# Lab notebook: a nanobody against PRTRC system protein C

## The target and its site

The target is PRTRC system protein C from Comamonadaceae; the chain used here may be only one domain of it.

Target sequence: MALIAKTISRTFKFNGMTLADPSPEMDMETVKRFYANQYPELLNSVVEGPVTKGTVSTYTFIRAVGAKG

The site combines three kinds of surface. A helix supplies Thr30, Arg33, Phe34, Tyr35, Asn37 and Gln38, a mix of aromatic, polar and charged groups. Strand residues Lys13, Met17, Thr18 and Leu19 offer a backbone edge with greasy side chains nearby. Loops add Ala20, Asp21, Pro22, Met26, Asp27 and Tyr39.

Every effect noted here rests on how a structure prediction model scores the interface; structures and outcomes alike are computed, and nothing has been measured.

The binder is a nanobody, a single antibody domain with three variable loops, CDR1 to CDR3. Both chains are numbered sequentially from their first residue.

Starting binder sequence: QVQLQQSGGGLVQAGGSLRLSCAASGRTSSVNSVGWFRQAPGKEREFVGGINLRTGSTTYADSVRGRFTISRDDAKATVYLQMNSLKPEDTAVYYCATPPRRLEGGEYVITIIWGQGTQVTVSS

This is the structural model for those sequences.
Amino acid sequence: MALIAKTISRTFKFNGMTLADPSPEMDMETVKRFYANQYPELLNSVVEGPVTKGTVSTYTFIRAVGAKG
Amino acid sequence: QVQLQQSGGGLVQAGGSLRLSCAASGRTSSVNSVGWFRQAPGKEREFVGGINLRTGSTTYADSVRGRFTISRDDAKATVYLQMNSLKPEDTAVYYCATPPRRLEGGEYVITIIWGQGTQVTVSS
């Protein structure tokens, strides 16, 4: 294990959109609630991930209701 | 294309009240929600609460629920944070933020536009 830690940034995806991270210490429910004020369908979503490529971890919000996009 | 200008902070005794303002300018039609955040010295920025400007629905962090209220004046494109029953632990720089949608490279990206920050200091 290398002692040098790489900075991992977070990004979020929802419904074909890419969402910036509001703050690195916010948990996923708090991020969801922040964005749900603009995108209320996020309230019914679950978070999947992360998928990490390089220094970026991507979390995906998936709507829990029947599949209309 | 959107700017957020904050005002209304200051020094207040514990138990007191302050109202912060967050005025949007520029492409204000893209502002559909506003969130409030705060950052105490040496800590990461934390979410305080937010408002859906289409419906008026609000959310709050547990630490401020019942004491802070978010409201708006649509004619002024301004959102307010009313802070009551203030405690020394509410001392922080407060930020408003909005996540307007923009098109980047053929897909939509939601960025976050931040106000400049307003110091709130609560003395005991």

In the starting model, CDR3 does much of the work. Binder Ile110 pairs through its backbone with target Thr18 and Ala20 while its side chain sits among Met17, Leu19, Tyr35 and Tyr39. Binder Ile112 covers Ala20, Pro22 and Phe34. In CDR1, Ser33 hydrogen-bonds to Gln38, and in CDR2 the side chain of Asn52 hydrogen-bonds to the backbone of Asn37. This design is the first baseline.

## Round 1: lysine at 32, valine at 110

The mutations are lysine in place of Asn32 in CDR1 and valine in place of Ile110 in CDR3. Together they are predicted to stabilize the complex, and the pair becomes the new baseline. Lys32 still rests against target Gln38, as Asn32 did. Val110 keeps its backbone pairing with Thr18 and Ala20 but, being smaller, gives up Met17 and Tyr35. Neighboring Pro99 now reaches Gln38, and Tyr108 reaches Met17. These contacts don't clearly account for the gain, and nothing separates the two mutations.

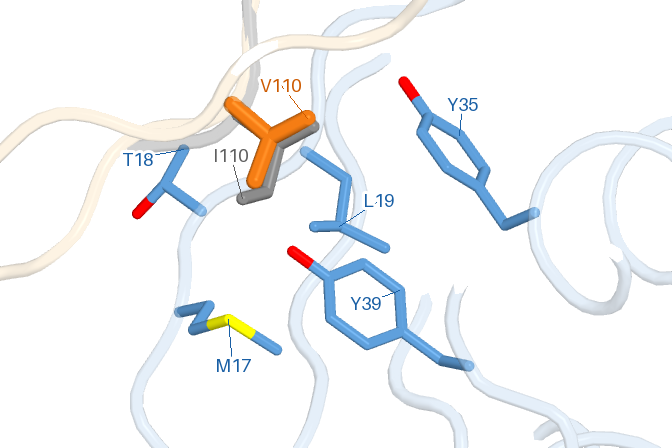
Valine (orange) in place of Ile110 (gray) on the binder, with target residues Met17, Thr18, Leu19, Tyr35 and Tyr39 in blue. The close-ups each come from a single predicted structure, whose polar contacts are dashed; only those that persist from model to model count as bonds in the text.

## Round 2: serine at 101, aspartate at 107

Two CDR3 mutations come next: serine in place of Arg101 and aspartate in place of Glu107. The pair underperforms the baseline in silico, so the baseline stands. Arg101 lies loosely near target Met17 and Tyr39, while the shorter Ser101 is near Tyr39 only. Position 107 has no lasting target contact either way. The lost reach of arginine may contribute, but the contacts at stake are thin.

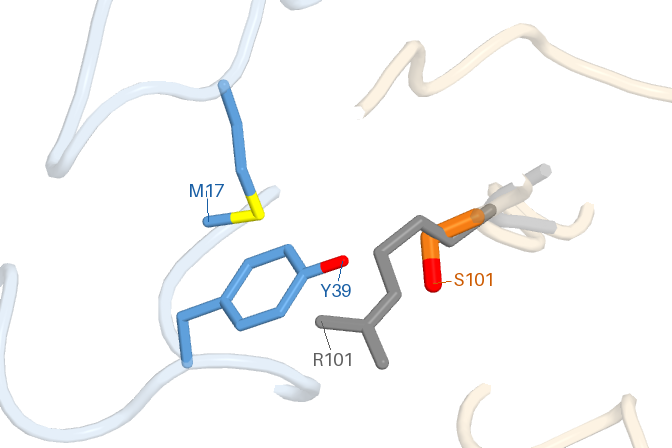
Serine in place of Arg101 on the binder, with target residues Met17 and Tyr39.

## Round 3: valine at 51, proline at 110

Here valine replaces Ile51 in CDR2 and proline replaces Val110 in CDR3. The modelled interface deteriorates sharply, and the baseline is kept. Before the change, Ile51 only grazes target Asn37, whereas Val110 pairs with the backbone of Thr18 and Ala20 and touches Leu19 and Tyr39. Afterwards the model can't place either residue reliably. Proline lacks the backbone N-H of other residues, which probably makes it a poor fit where backbone pairing matters, though Val51 may share the blame.

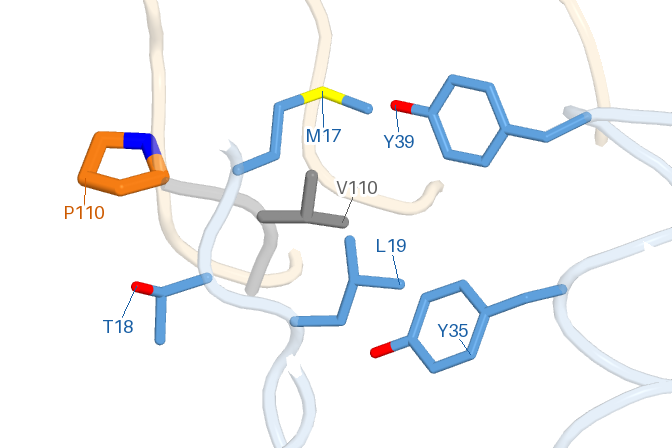
Proline in place of Val110 on the binder, with target residues Met17, Thr18, Leu19, Tyr35 and Tyr39.

## Round 4: glutamate at 52, tyrosine at 111

Glutamate goes in for Asn52 in CDR2, and tyrosine for Thr111 in CDR3. The predicted effect is negative, and neither mutation is carried forward. The side chain of Asn52 hydrogen-bonds to the backbone of target Asn37; Glu52 is merely nearby. Position 111 stays at the margin, close to Ala20, before and after. Pro99 also loses its contact with Gln38. The missing hydrogen bond is a plausible cause, since glutamate is longer than asparagine and charged.

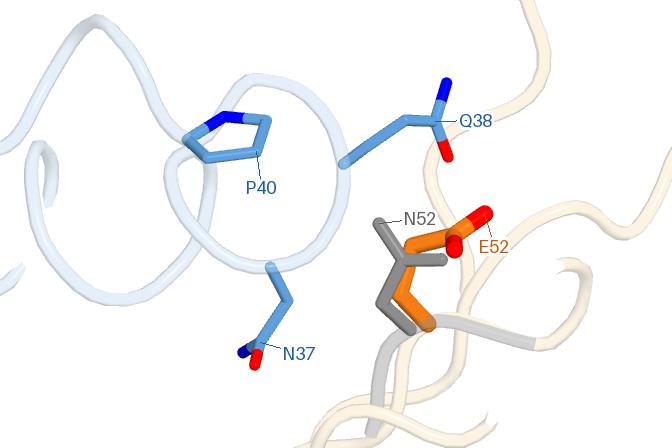
Glutamate in place of Asn52 on the binder, with target residues Asn37, Gln38 and Pro40.

## Round 5: tyrosine at 101, phenylalanine at 108

This round puts tyrosine in place of Arg101 and phenylalanine in place of Tyr108, both in CDR3. Predicted affinity falls, and the baseline is unchanged. Tyr101 stays near target Tyr39 but drifts from Met17, much as Ser101 did. Phe108 keeps everything listed for Tyr108: the contact with Met17 and the backbone pairing with Thr18. The contacts show little reason for the loss; Phe108 lacks tyrosine's hydroxyl, but no target contact for that group is seen.

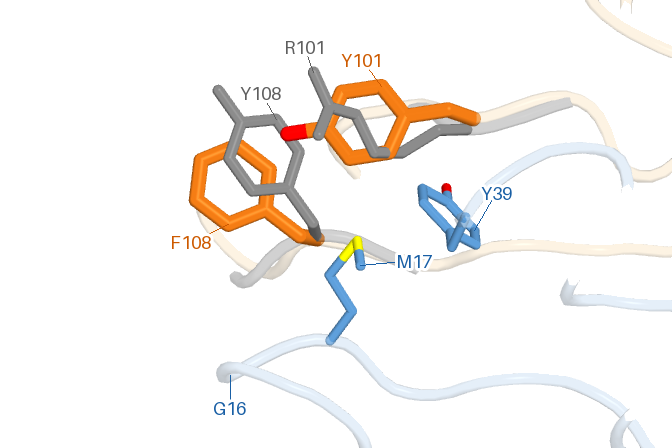
Phenylalanine in place of Tyr108 and tyrosine in place of Arg101 on the binder, with target residues Gly16, Met17 and Tyr39.

## Round 6: asparagine at 33, alanine at 51, threonine at 109

Three mutations go in together: asparagine for Ser33 in CDR1, alanine for Ile51 in CDR2, and threonine for Val109 in CDR3. They are predicted to destabilize the complex strongly, and the baseline remains. Ser33 hydrogen-bonds to target Gln38 and also touches Asn37; the larger Asn33 only leans on Gln38. Positions 51 and 109 keep their slight contacts with Asn37 and Thr18. Lys32 and Pro99 both let go of Gln38, while framework residues gain contacts with Pro22, Ser23 and Met26. Loss of the Ser33 hydrogen bond likely hurts, but its share can't be isolated.

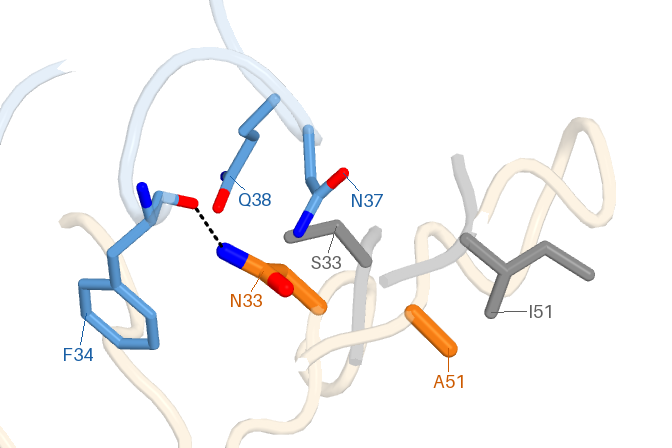
Asparagine in place of Ser33 and alanine in place of Ile51 on the binder, with target residues Phe34, Asn37 and Gln38.

## Round 7: tyrosine at 51, threonine at 110

Tyrosine replaces Ile51, and threonine replaces Val110. The modelled interface deteriorates by a wide margin, so the baseline holds. Neither new residue settles into a dependable position, leaving no trustworthy contacts to compare with Val110's pairing to Thr18 and Ala20 or its packing on Leu19 and Tyr39. Threonine is close to valine in size but carries a polar hydroxyl, which may suit these greasy surroundings less well. The much bulkier Tyr51 could equally be responsible.

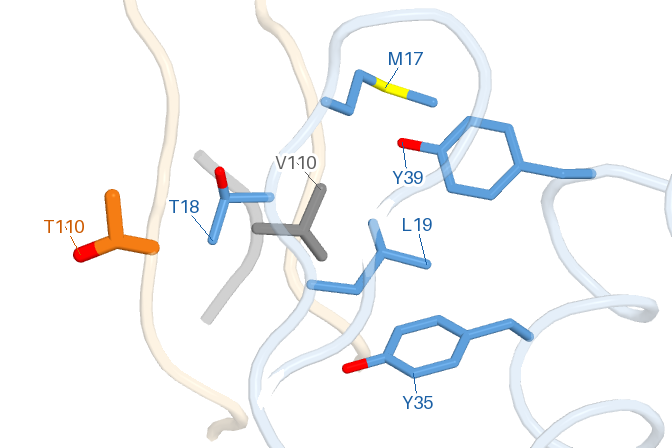
Threonine in place of Val110, laid onto the earlier design's pose, with target residues Met17, Thr18, Leu19, Tyr35 and Tyr39.

## Round 8: leucine at 108, proline at 110

Leucine stands in for Tyr108 and proline for Val110, two nearby positions in CDR3. In silico the pair falls far short of the baseline, which stays. Both original residues pair with the backbone of target Thr18, and Tyr108 also covers Met17. With the mutations, neither position is modelled reliably. Proline's missing backbone N-H is again a likely problem at 110, although Leu108 changes at the same time.

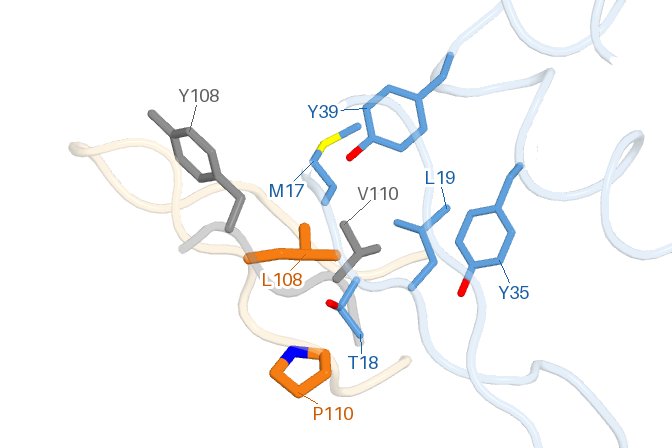
Proline in place of Val110 and leucine in place of Tyr108 on the binder, with target residues Met17, Thr18, Leu19, Tyr35 and Tyr39.

## Round 9: isoleucine at 28, leucine at 112

The mutations are isoleucine in place of Thr28 in CDR1 and leucine in place of Ile112 in CDR3. Predicted affinity rises, and both are carried into a new baseline. Position 28 has no steady target contact before or after. Leu112 holds on to target Pro22 and Phe34 but leaves Ala20. Phe37 gains Pro22, and the backbone of Arg45 gains a hydrogen bond to Ser23, while Tyr60 and Trp114 each lose a contact. With gains and losses this mixed, the improvement has no clear source.

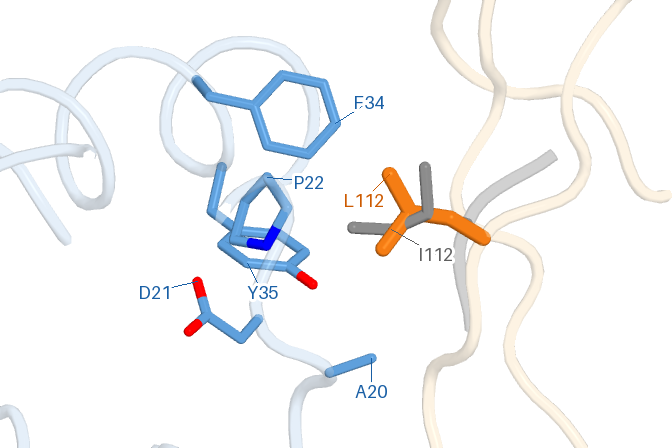
Leucine in place of Ile112 on the binder, with target residues Ala20, Asp21, Pro22, Phe34 and Tyr35.

## Round 10: glycine at 52, phenylalanine at 112

Glycine takes the place of Asn52, and phenylalanine that of Leu112. The pair is predicted to destabilize the complex, leaving the baseline as it was. Phe112 touches more of the target than Leu112, adding Ala20 and Tyr35 to Pro22 and Phe34. Gly52 has no side chain with which to keep the hydrogen bond to the Asn37 backbone, and Ser33 loses its packing on Asn37 and Gln38. New polar contacts from Ser57 to Asn37 and from Glu107 to Lys13 don't make up the difference. The lost Asn52 bond is a reasonable suspect.

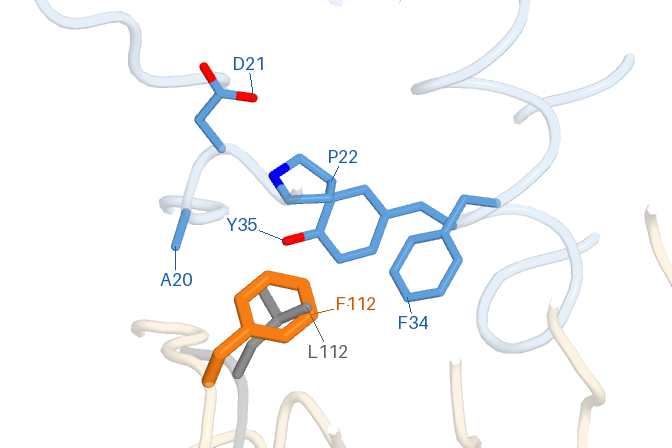
Phenylalanine in place of Leu112 on the binder, with target residues Ala20, Asp21, Pro22, Phe34 and Tyr35.

## Round 11: histidine at 33, arginine at 107

Histidine replaces Ser33 in CDR1, and arginine replaces Glu107 in CDR3. The predicted effect is strongly negative, and the baseline is retained. His33 spreads over target Phe34, Asn37 and Gln38 but no longer makes the hydrogen bond to Gln38. Arg107 places a positive charge near the positive Lys13, where Glu107 had offered a negative one. That repulsion probably contributes, alongside the change at 33.

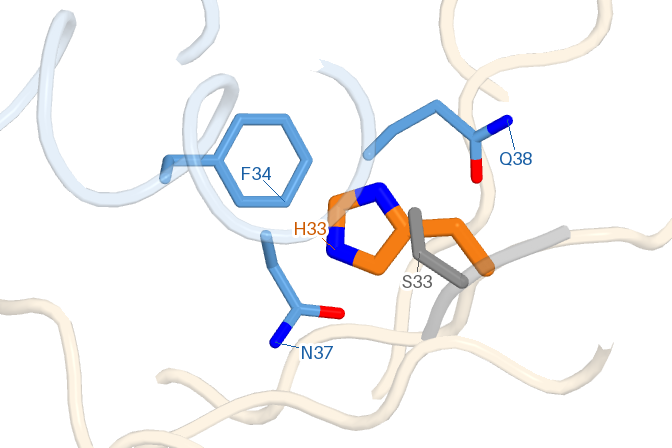
Histidine in place of Ser33 on the binder, with target residues Phe34, Asn37 and Gln38.

## Round 12: alanine at 33, leucine at 35, phenylalanine at 57

Alanine replaces Ser33, leucine replaces Gly35, and phenylalanine replaces Ser57. The modelled interface deteriorates greatly, and none of the three is kept. In the baseline, Ser33 bonds to target Gln38, Gly35 lies close to Phe34, and Ser57 skirts Asn37. The model gives no reliable placement for any of the replacements. Alanine can't supply a side-chain hydrogen bond, which may matter, but two much larger side chains arrive with it.

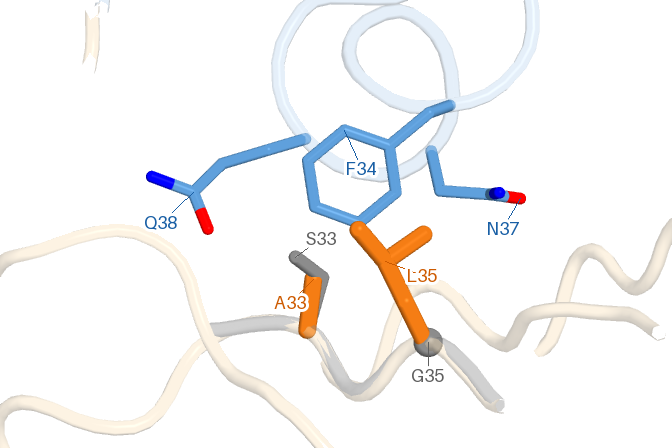
Alanine in place of Ser33 and leucine in place of Gly35, laid onto the earlier design's pose, with target residues Phe34, Asn37 and Gln38.

## Round 13: histidine at 108, leucine at 110, proline at 112

Three CDR3 mutations enter at once: histidine for Tyr108, leucine for Val110 and proline for Leu112. The trio outperforms the baseline in silico and replaces it. His108 keeps the backbone pairing with target Thr18 but gives up Met17. Leu110 keeps its pairing with Thr18 and Ala20, and its side chain now meets Met17 and Tyr35 as well as Leu19 and Tyr39. Pro112 covers Ala20, Pro22 and Phe34. The longer hydrophobic side chain at 110 may help by filling more of the greasy surface, but the three mutations aren't separated.

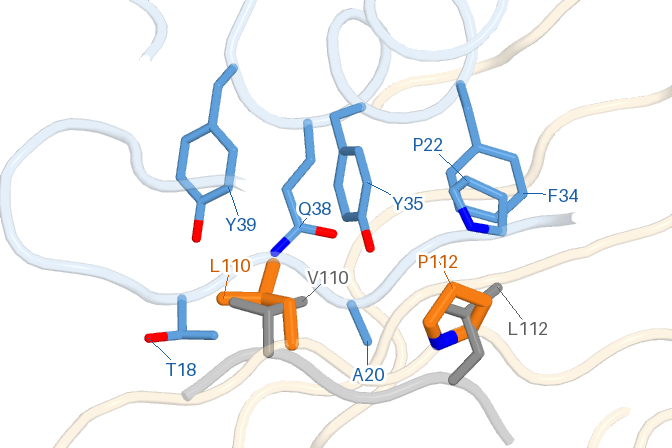
Leucine in place of Val110 and proline in place of Leu112 on the binder, with target residues Thr18, Ala20, Pro22, Phe34, Tyr35, Gln38 and Tyr39.

## Round 14: threonine at 108, valine at 110

Threonine now replaces His108, and valine replaces Leu110. Predicted affinity drops steeply, and the baseline stays put. Thr108 keeps the backbone pairing with target Thr18 and even picks up Met17. Val110 retains its own pairing and gains a backbone hydrogen bond to Tyr35, but its side chain no longer reaches Met17. Val109 also loses Thr18. So large a fall isn't explained by such modest differences.

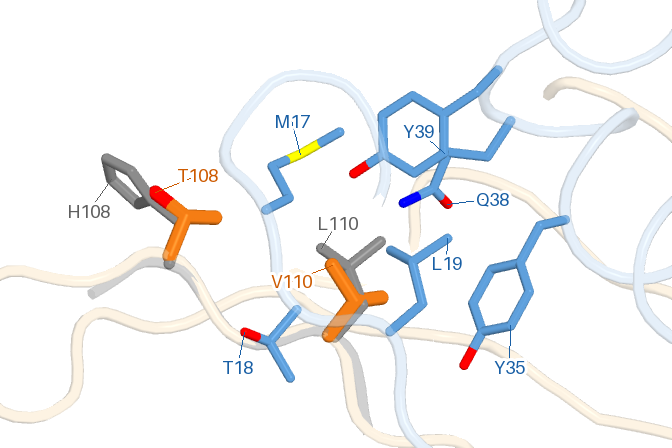
Valine in place of Leu110 and threonine in place of His108 on the binder, with target residues Met17, Thr18, Leu19, Tyr35, Gln38 and Tyr39.

## Round 15: valine at 110, leucine at 112

Valine replaces Leu110 and leucine replaces Pro112. The complex is predicted to be less stable, so the baseline is kept. The whole binder shifts on the target, which blurs any residue-by-residue comparison. Val110 keeps Met17, Leu19 and its backbone pairing but loses Tyr35 and Tyr39; Leu112 trades Ala20 for Tyr35. CDR1 gains backbone hydrogen bonds to Gln38, while Asn52 loses its bond to the Asn37 backbone. The smaller side chain at 110 may cover too little.

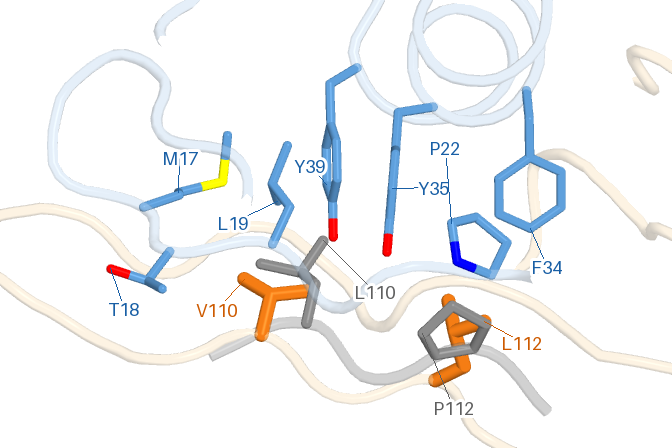
Valine in place of Leu110 and leucine in place of Pro112 on the binder, with target residues Met17, Thr18, Leu19, Pro22, Phe34, Tyr35 and Tyr39.

## Round 16: isoleucine at 109, valine at 110

Isoleucine replaces Val109, and valine replaces Leu110. The pair underperforms in silico, and the baseline survives. Ile109 sits less firmly against target Thr18 than Val109 does. Val110 keeps its backbone pairing, Leu19, Tyr35 and Tyr39 but misses Met17. Pro99 gains contacts with Gln38, evidently without compensating. Reduced coverage by the smaller valine is again a possible reason.

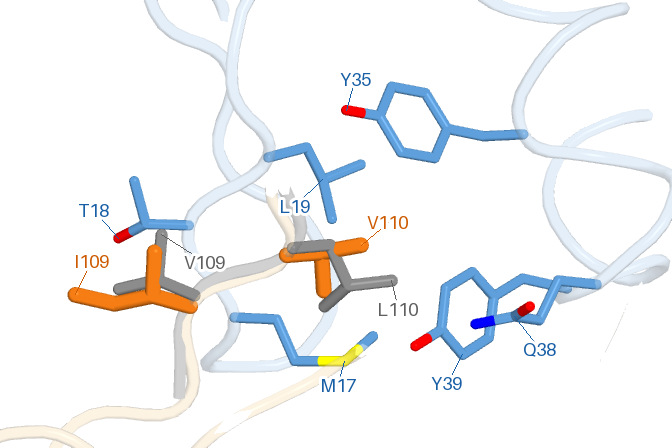
Valine in place of Leu110 and isoleucine in place of Val109 on the binder, with target residues Met17, Thr18, Leu19, Tyr35, Gln38 and Tyr39.

## The final design

The best design is the one from Round 13, carrying Ile28, Lys32, His108, Leu110 and Pro112. It is predicted to be far better than the starting binder, with a confidently modelled interface. Whether it binds in reality is unknown.

Final binder sequence: QVQLQQSGGGLVQAGGSLRLSCAASGRISSVKSVGWFRQAPGKEREFVGGINLRTGSTTYADSVRGRFTISRDDAKATVYLQMNSLKPEDTAVYYCATPPRRLEGGEHVLTPIWGQGTQVTVSS

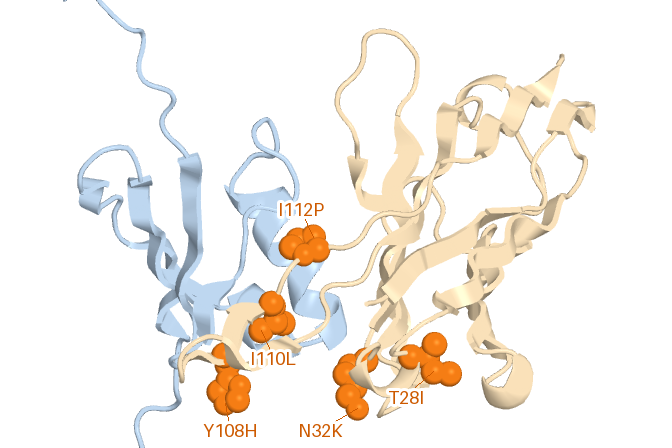
The whole final complex, with the target in pale blue, the binder in pale orange, and the side chains that differ from the start as orange spheres.

## What this target wants from a binder

The predictions favor a CDR3 that pairs with the target's strand and covers the greasy patch beside it. Position 110 is central: it wants a hydrophobic side chain and a free backbone. Leucine is in the best design, and isoleucine and valine also give usable interfaces, but valine's ranking depends on its company. Proline and threonine there accompany large predicted losses. At 112, proline serves the best design against Ala20, Pro22 and Phe34, though it was never tested alone. Position 108 keeps its pairing with Thr18 as tyrosine, phenylalanine, histidine or threonine, so that contact alone doesn't predict success.

Against the helix, the predictions favor keeping Ser33, small and able to hydrogen-bond to Gln38, and Asn52, whose side chain reaches the Asn37 backbone. Every replacement tried at either position came with a predicted loss, always alongside other mutations. Near Lys13, a negative side chain at 107 looks sensible and a positive one is best avoided; even the shorter aspartate did not help. Extra contacts are no guarantee: Phe112 and His33 both touched more of the target in designs that ranked lower.